# Interface substitutions in a minibinder against a DUF4242 domain-containing protein

The target was a DUF4242 domain-containing protein.

Target sequence: MARFLIERHIPGIEKMGPAELKAVARKSNNVLAELGSTIRWEHSFILNGKTFCVYEAPDEELIREHARLSGFPCNSILPVAGLLDPSMGE

Starting minibinder sequence: QTVSDDMNELFEIVIDAIDNGTDVDEEEVEEIIEELGELDSSESMRRFRRALRREIRDLRRALRSADYRRRGQRVYNRILDLSLAYLYENQ

Folding the sequences together gives this model.
């Protein structure tokens, strides 16, 4: 089980309102339910014309299958080696 | 008012109808679809609007069925696909 950062080029995503984003999230969640408990979406960051999505999965192949089934782009997939946050310097 | 604003309103209507098992207000939806055409006169928008009207008819049929959640879900996924295709064509 590993964590991945997925880049998705989605023109206009930063202009989507709450109901549009709800539809996007529901479509993703429906595909996740089909694929089973080994893939998990943590959250996504929305930028101008793209997202960076944080997923846990056993491998990249399941990430690509999620993208294929959902129809969302999967422009790059980067394995996450770790997390660093301010509490670690306390 | 932008195309994205109108699509957000449309998705709100569609999602509420599916979540509650209630029909959509056809006049409200048609007003939104007409406004989309006022915002963009392109051929891609004309195709998009025609496809949206077909999907709304399918949605209304789905909402009258015993299986309305599952059938409605398939319709709103197709509406989302149409919206994304339009955005890609007009980036």
């Amino acid at each position: 089980m590993a964590r991945f950062l997925i880049e998705r080029h989605i023109p206009g995503i930063e202009k989507m309102g709450p109901a549009e984003l709800k539809a996007v999230a529901r479509k993703s969640n429906n595909v996740l339910a089909e694929l089973g408990s080994t893939i998990r979406w943590e959250h996504s960051f929305i930028l101008n014309g793209k997202t960076f999505c944080v997923y846990e999965a056993p491998d990249e192949e399941l990430i690509r299958e999620h993208a294929r089934l959902s129809g969302f782009p999967c422009n790059s997939i980067l394995p996450v080696a770790g997390l660093l946050d301010p509490s670690m310097g306390e | 008012q932008t195309v994205s604003d109108d699509m957000n309103e449309l998705f709100e209507i569609v999602i509420d109808a599916i979540d509650n098992g209630t029909d959509v207000d056809e006049e409200e939806v048609e007003e939104i679809i007409e406004e989309l055409g006022e915002l963009d006169s392109s051929e891609s928008m004309r195709r998009f609007r025609r496809a949206l009207r077909r999907e709304i008819r399918d949605l209304r049929r789905a909402l009258r069925s015993a299986d309305y959640r599952r059938r409605g879900q398939r319709v709103y996924n197709r509406i989302l696909d149409l919206s994304l295709a339009y955005l890609y064509e007009n980036q």

The structures and binding outcomes described here are computed predictions, with no experimental measurement behind them.

## 1. Q73M

Q73, on helix 4 of the binder, formed a hydrogen bond with target N30. With Q73M swapped in, the design ended up a much weaker predicted binder than its parent, the starting sequence, which was retained. The variant could not be placed reliably on the target. Methionine resembles glutamine in length but lacks its polar amide, so the position may be ill suited to a hydrophobic side chain.

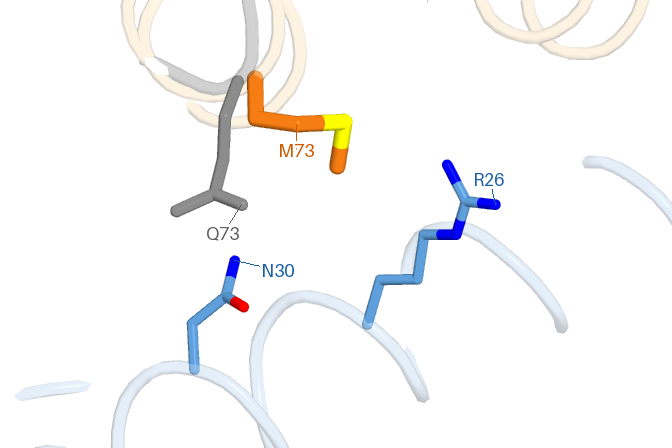
Q73M overlaid on the parent's pose near target R26 and N30, with the old side chain in gray, the new one in orange and target residues in blue. The close-ups each come from a single predicted structure, whose polar contacts are dashed; the description keeps to bonds found in a majority of the models.

## 2. L84Y

Binder L84, also on helix 4, rested against target F72. Under L84Y, predicted affinity went down, and leucine was kept. No dependable model of the complex emerged, but the larger, hydroxyl-bearing ring plausibly fitted this hydrophobic contact less well than leucine did.

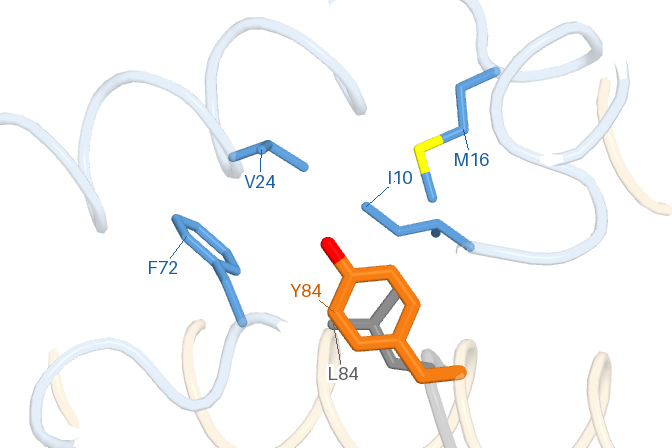
L84Y with target I10, M16, V24 and F72.

## 3. S4R

On helix 1, binder S4 lay against target K15 and hydrogen-bonded to its backbone and to target E20. The S4R substitution compromised computed affinity and was not adopted. Arginine still touched K15 and formed a salt bridge with E20, but the backbone hydrogen bond was gone. The new charge pair apparently did not make up for the close-range bonding of a small hydroxyl group.

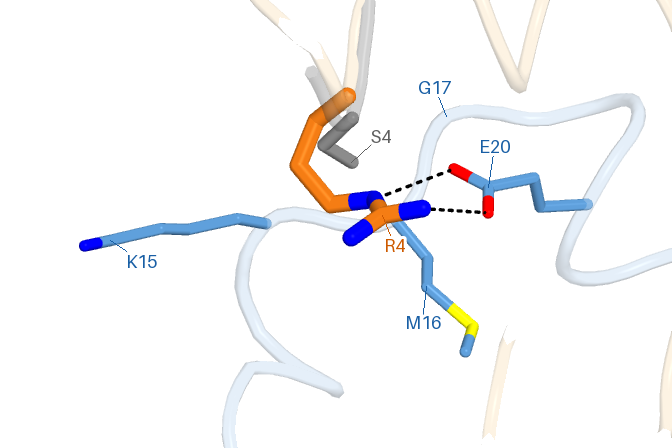
S4R beside target K15, M16, G17 and E20.

## 4. Q73D

Q73D placed a shorter, acidic residue where the binder's glutamine hydrogen-bonded to target N30. Carrying it, the binder was essentially unchanged in predicted binding, and the parent stood. Aspartate only grazed target R26 and N30, while binder Y76 gained a hydrogen bond to the backbone of target A23. Read alongside Q73M, this suggested that polarity mattered more here than the particular bond to N30, although the new Y76 contact may have compensated.

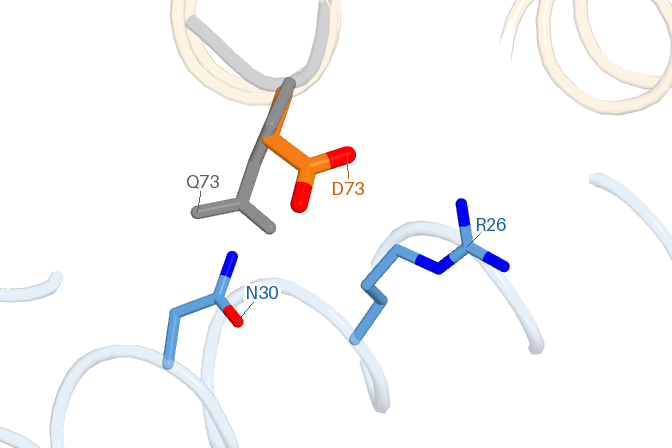
Q73D near target R26 and N30.

## 5. I15V

Binder I15, on helix 1, leaned on target K22. Swapping in I15V left a far weaker binder in the prediction, so isoleucine stayed. The variant had no well-defined bound arrangement. Valine is smaller by one methylene group and may have been too short to reach the aliphatic part of the lysine.

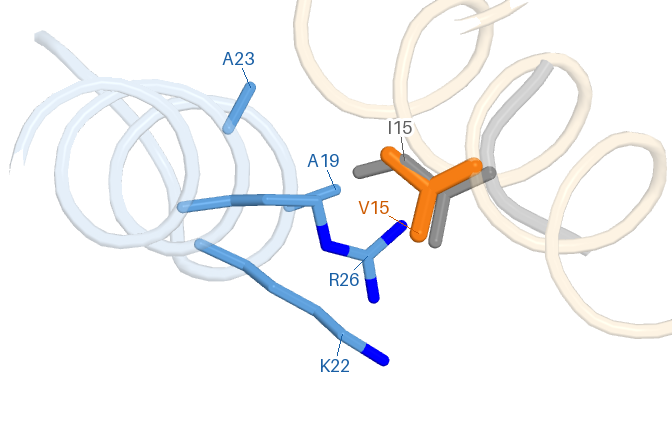
I15V with target A19, K22, A23 and R26.

## 6. D81E

D81, on binder helix 4, formed a salt bridge with target K27. Under D81E, modelled affinity fell sharply, and the substitution was set aside. There was no trustworthy complex to inspect. Because glutamate preserves the charge, the result pointed to a need for the shorter reach of aspartate.

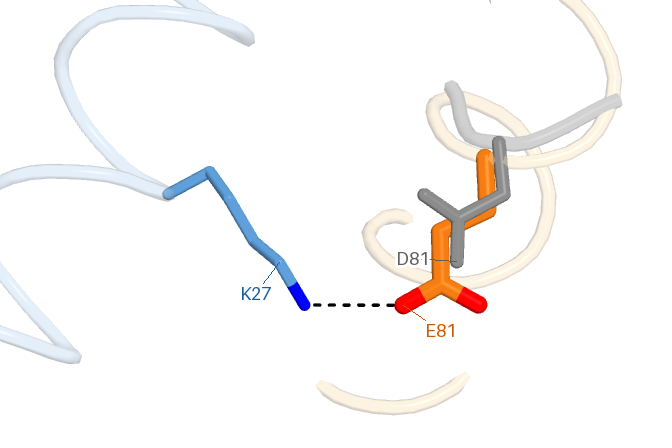
D81E and target K27.

## 7. S83Y

Binder S83, on helix 4, made no consistent contact with the target. The S83Y substitution greatly boosted predicted affinity, and this variant became the parent. Tyrosine lay against target E20 and hydrogen-bonded to it, while binder S4 ceased to pack against target K15. The larger side chain probably spanned a gap that serine could not, bringing an unused position into the interface.

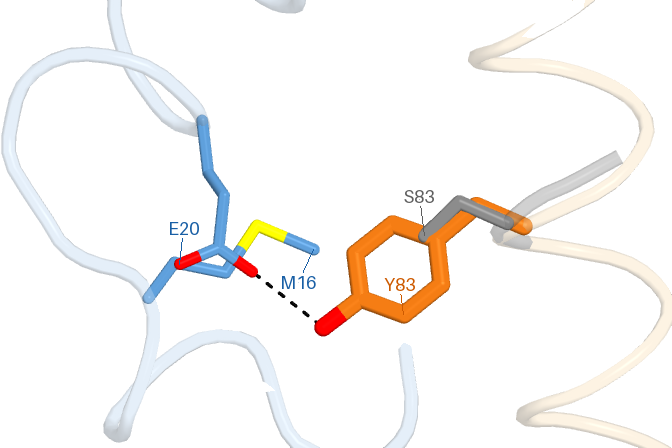
S83Y with target M16 and E20.

## 8. I15L

I15L moved the branch point of the binder side chain that touched target K22, without altering its size. With this substitution, computed binding was about level with that of the S83Y parent, which was retained. Leucine contacted target K22 and A23. Elsewhere, binder D19 gained a salt bridge with target K22, and binder Y76 a hydrogen bond with target N30. Preserved hydrophobic bulk may explain why leucine was tolerated where valine was not, but it was unclear why the added contacts brought no benefit.

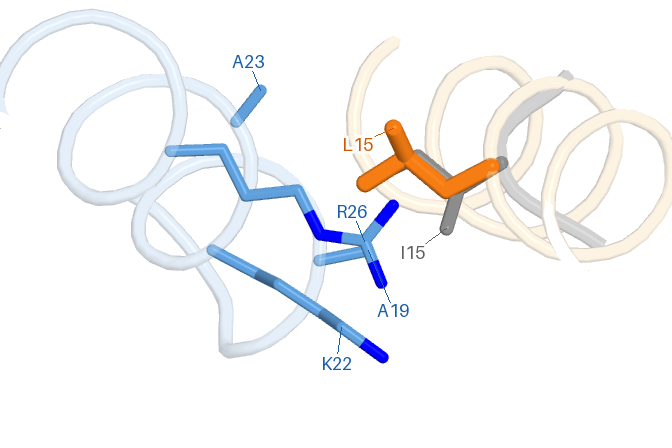
I15L among target A19, K22, A23 and R26.

## 9. D81Y

D81Y replaced the binder carboxylate paired with target K27 by a neutral aromatic ring. Once it was swapped in, the design was expected to bind much more weakly, and aspartate was kept. Tyrosine found no lasting partner on the target, and binder L80 lost contact with target F72. Together with D81E, this implied that the position needed a side chain both short and negatively charged.

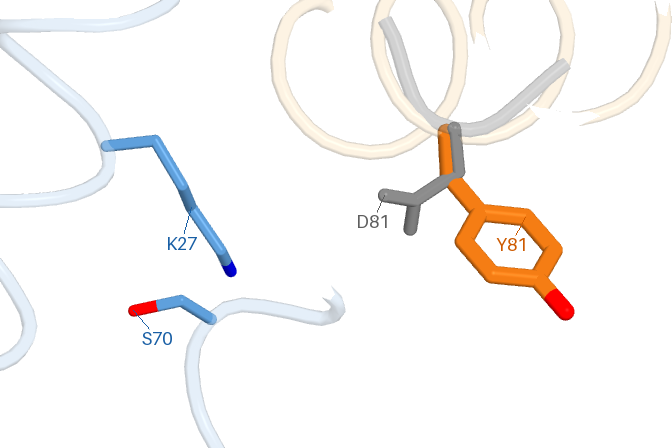
D81Y near target K27 and S70.

## 10. N8H

Binder N8, on helix 1, nestled against target G17, A19 and E20 and hydrogen-bonded to the backbone of A19 and E20. Under N8H, predicted affinity dropped steeply, leaving the parent in place. The variant's position on the target was uncertain. These target residues lie at the start of a helix, where backbone NH groups lack partners within the helix. Asparagine is well shaped to satisfy such groups, and the bulkier histidine ring probably could not reproduce its geometry.

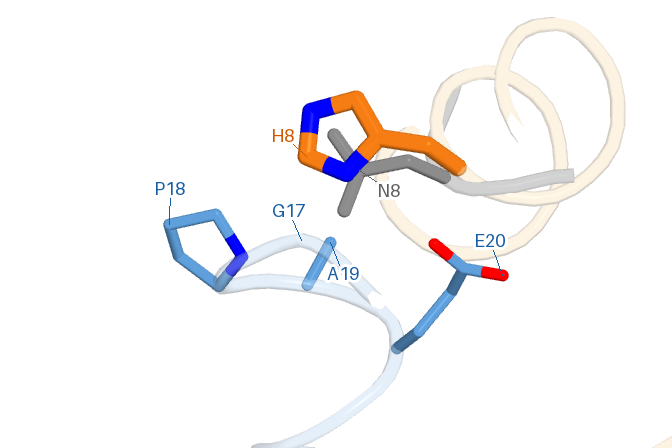
N8H with target G17, P18, A19 and E20.

## 11. Y83L

The parent's Y83 both packed against target E20 and hydrogen-bonded to it. The Y83L substitution spared modelled affinity but offered no clear gain, so tyrosine was carried forward. Leucine only brushed target M16 and E20, and binder S4 regained its packing against target K15. The tyrosine hydrogen bond therefore seemed dispensable. Nonpolar bulk may be the advantage that both residues held over serine, though leucine's slight contacts did not fully account for its performance.

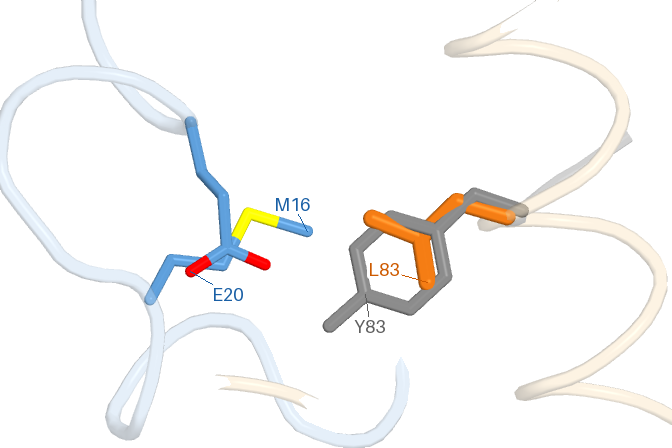
Y83L beside target M16 and E20.

## 12. I15F

I15F introduced an aromatic ring where the binder's isoleucine met target K22. Carrying it, the binder was improved in predicted binding and became the new parent, with S83Y retained. Phenylalanine spread across target K22, A23 and R26, and binder E12 came into contact with target A19. The small alanine and the long hydrocarbon stems of lysine and arginine likely offered a shallow nonpolar surface, which a broad ring covered better than valine, isoleucine or leucine could.

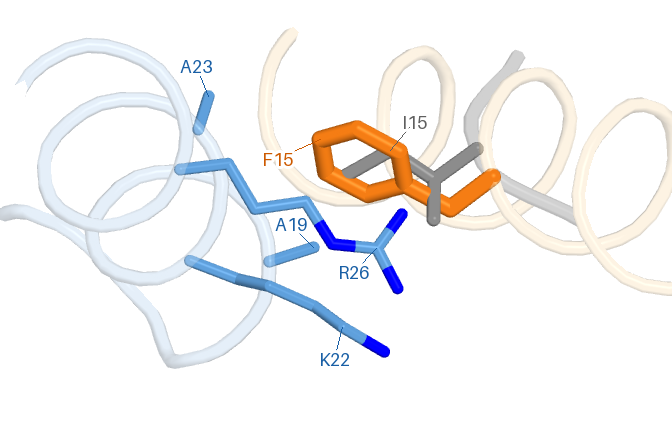
I15F with target A19, K22, A23 and R26.

## 13. F15Q

F15Q exchanged the binder ring lying over target K22, A23 and R26 for a flexible amide. The swap produced a far weaker predicted binder and was not kept. Glutamine hydrogen-bonded to R26 but lost the ring's packing, and the salt bridge between binder D19 and R26 disappeared. Binder Q73 left target N30 to bond with R26, while binder Y76 gained packing and a backbone hydrogen bond at target A23. These rearranged contacts appeared to be a poor replacement for the nonpolar cover and the salt bridge.

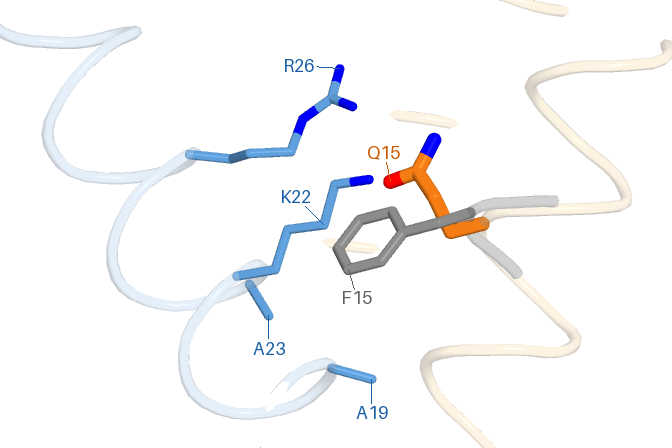
F15Q near target A19, K22, A23 and R26.

## 14. F15E

F15E put a negative charge in place of the same binder ring, next to target K22, A23 and R26. Under this substitution, computed affinity went down, and phenylalanine remained. Glutamate lay against K22 and formed salt bridges with K22 and R26. Binder Y76 gained contact with target A23, while binder Q73 lost its hold on target N30. Charge complementarity may explain why the loss was smaller than with glutamine, yet even this basic patch seemed to prefer aromatic packing.

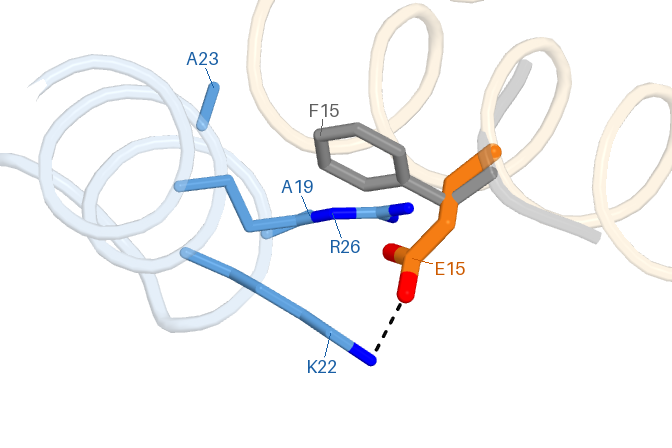
F15E among target A19, K22, A23 and R26.

## 15. L80D

Binder L80, on helix 4, sat among target A23, V24, K27 and F72. The L80D substitution severely compromised predicted affinity, and the parent was retained. No reliable bound structure was obtained. Placing a carboxylate in these largely hydrophobic surroundings would be expected to sacrifice packing and strip water from the charge, costs that the nearby K27 presumably could not offset.

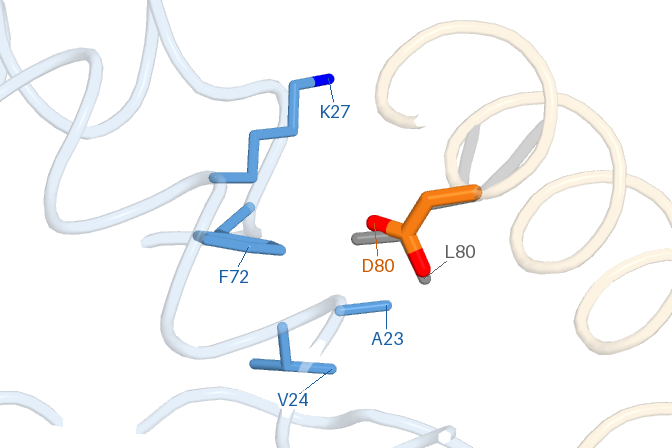
L80D overlaid on the parent's pose, with target A23, V24, K27 and F72.

## 16. M7S

Binder M7, on helix 1, lay alongside target E20. Carrying M7S, the binder was about equal to the parent in modelled binding, and methionine was kept. Serine maintained contact with E20 and added a hydrogen bond to it, while binder Y83 gained contact with target M16. The position apparently did not depend on a long hydrophobic side chain.

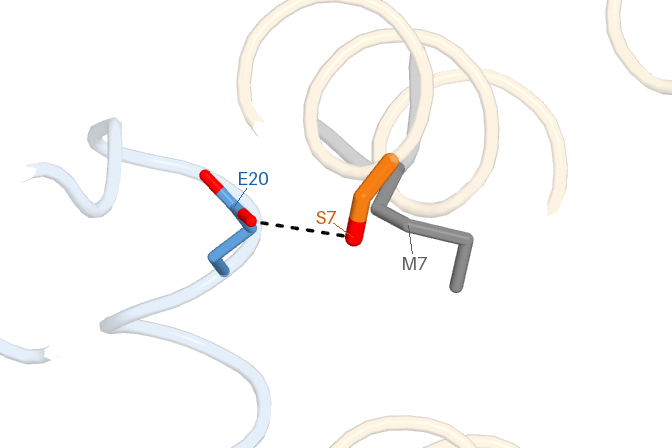
M7S and target E20.

## The resulting design and the target's preferences

The best design was the I15F variant, which also carried S83Y and was predicted to bind far better than the starting minibinder. Its interface was modelled with confidence.

Final minibinder sequence: QTVSDDMNELFEIVFDAIDNGTDVDEEEVEEIIEELGELDSSESMRRFRRALRREIRDLRRALRSADYRRRGQRVYNRILDLYLAYLYENQ

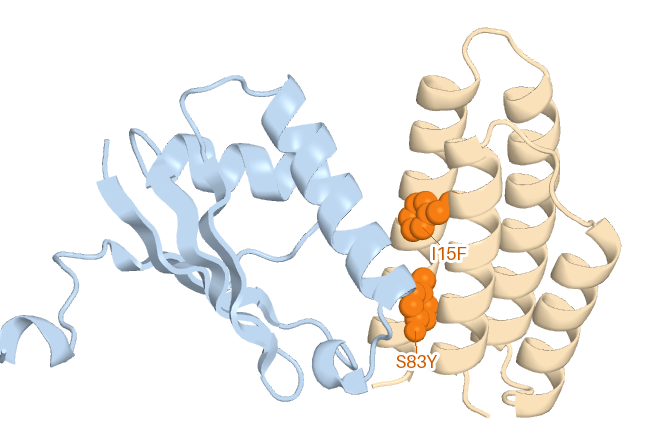
The whole final complex, with the target in pale blue, the binder in pale orange and the substituted side chains, F15 and Y83, as orange spheres.

The predictions favored a binder that presented well-fitted nonpolar side chains from helices 1 and 4. Binder L80 occupied the patch formed by target A23, V24, K27 and F72, with binder L84 also resting on F72. Position 15 did best with an aromatic ring across target K22, A23 and R26. Position 83, near target M16 and E20, benefited from more bulk than serine provided, with tyrosine and leucine serving about equally.

Around this packing, the predictions favored short polar residues: binder S4 at the backbone of target K15, binder N8 at the backbone of target A19 and E20, and binder D81 opposite target K27. Binder position 73 accepted either glutamine or aspartate, and position 7 either methionine or serine.

The substitutions to avoid, on the computed evidence, were larger residues at binder positions 4, 8 and 81, valine or a polar residue at 15, methionine at 73, aspartate at 80 and tyrosine at 84. A new salt bridge or hydrogen bond was not enough to raise predicted affinity when it came at the expense of a backbone contact or of aromatic packing.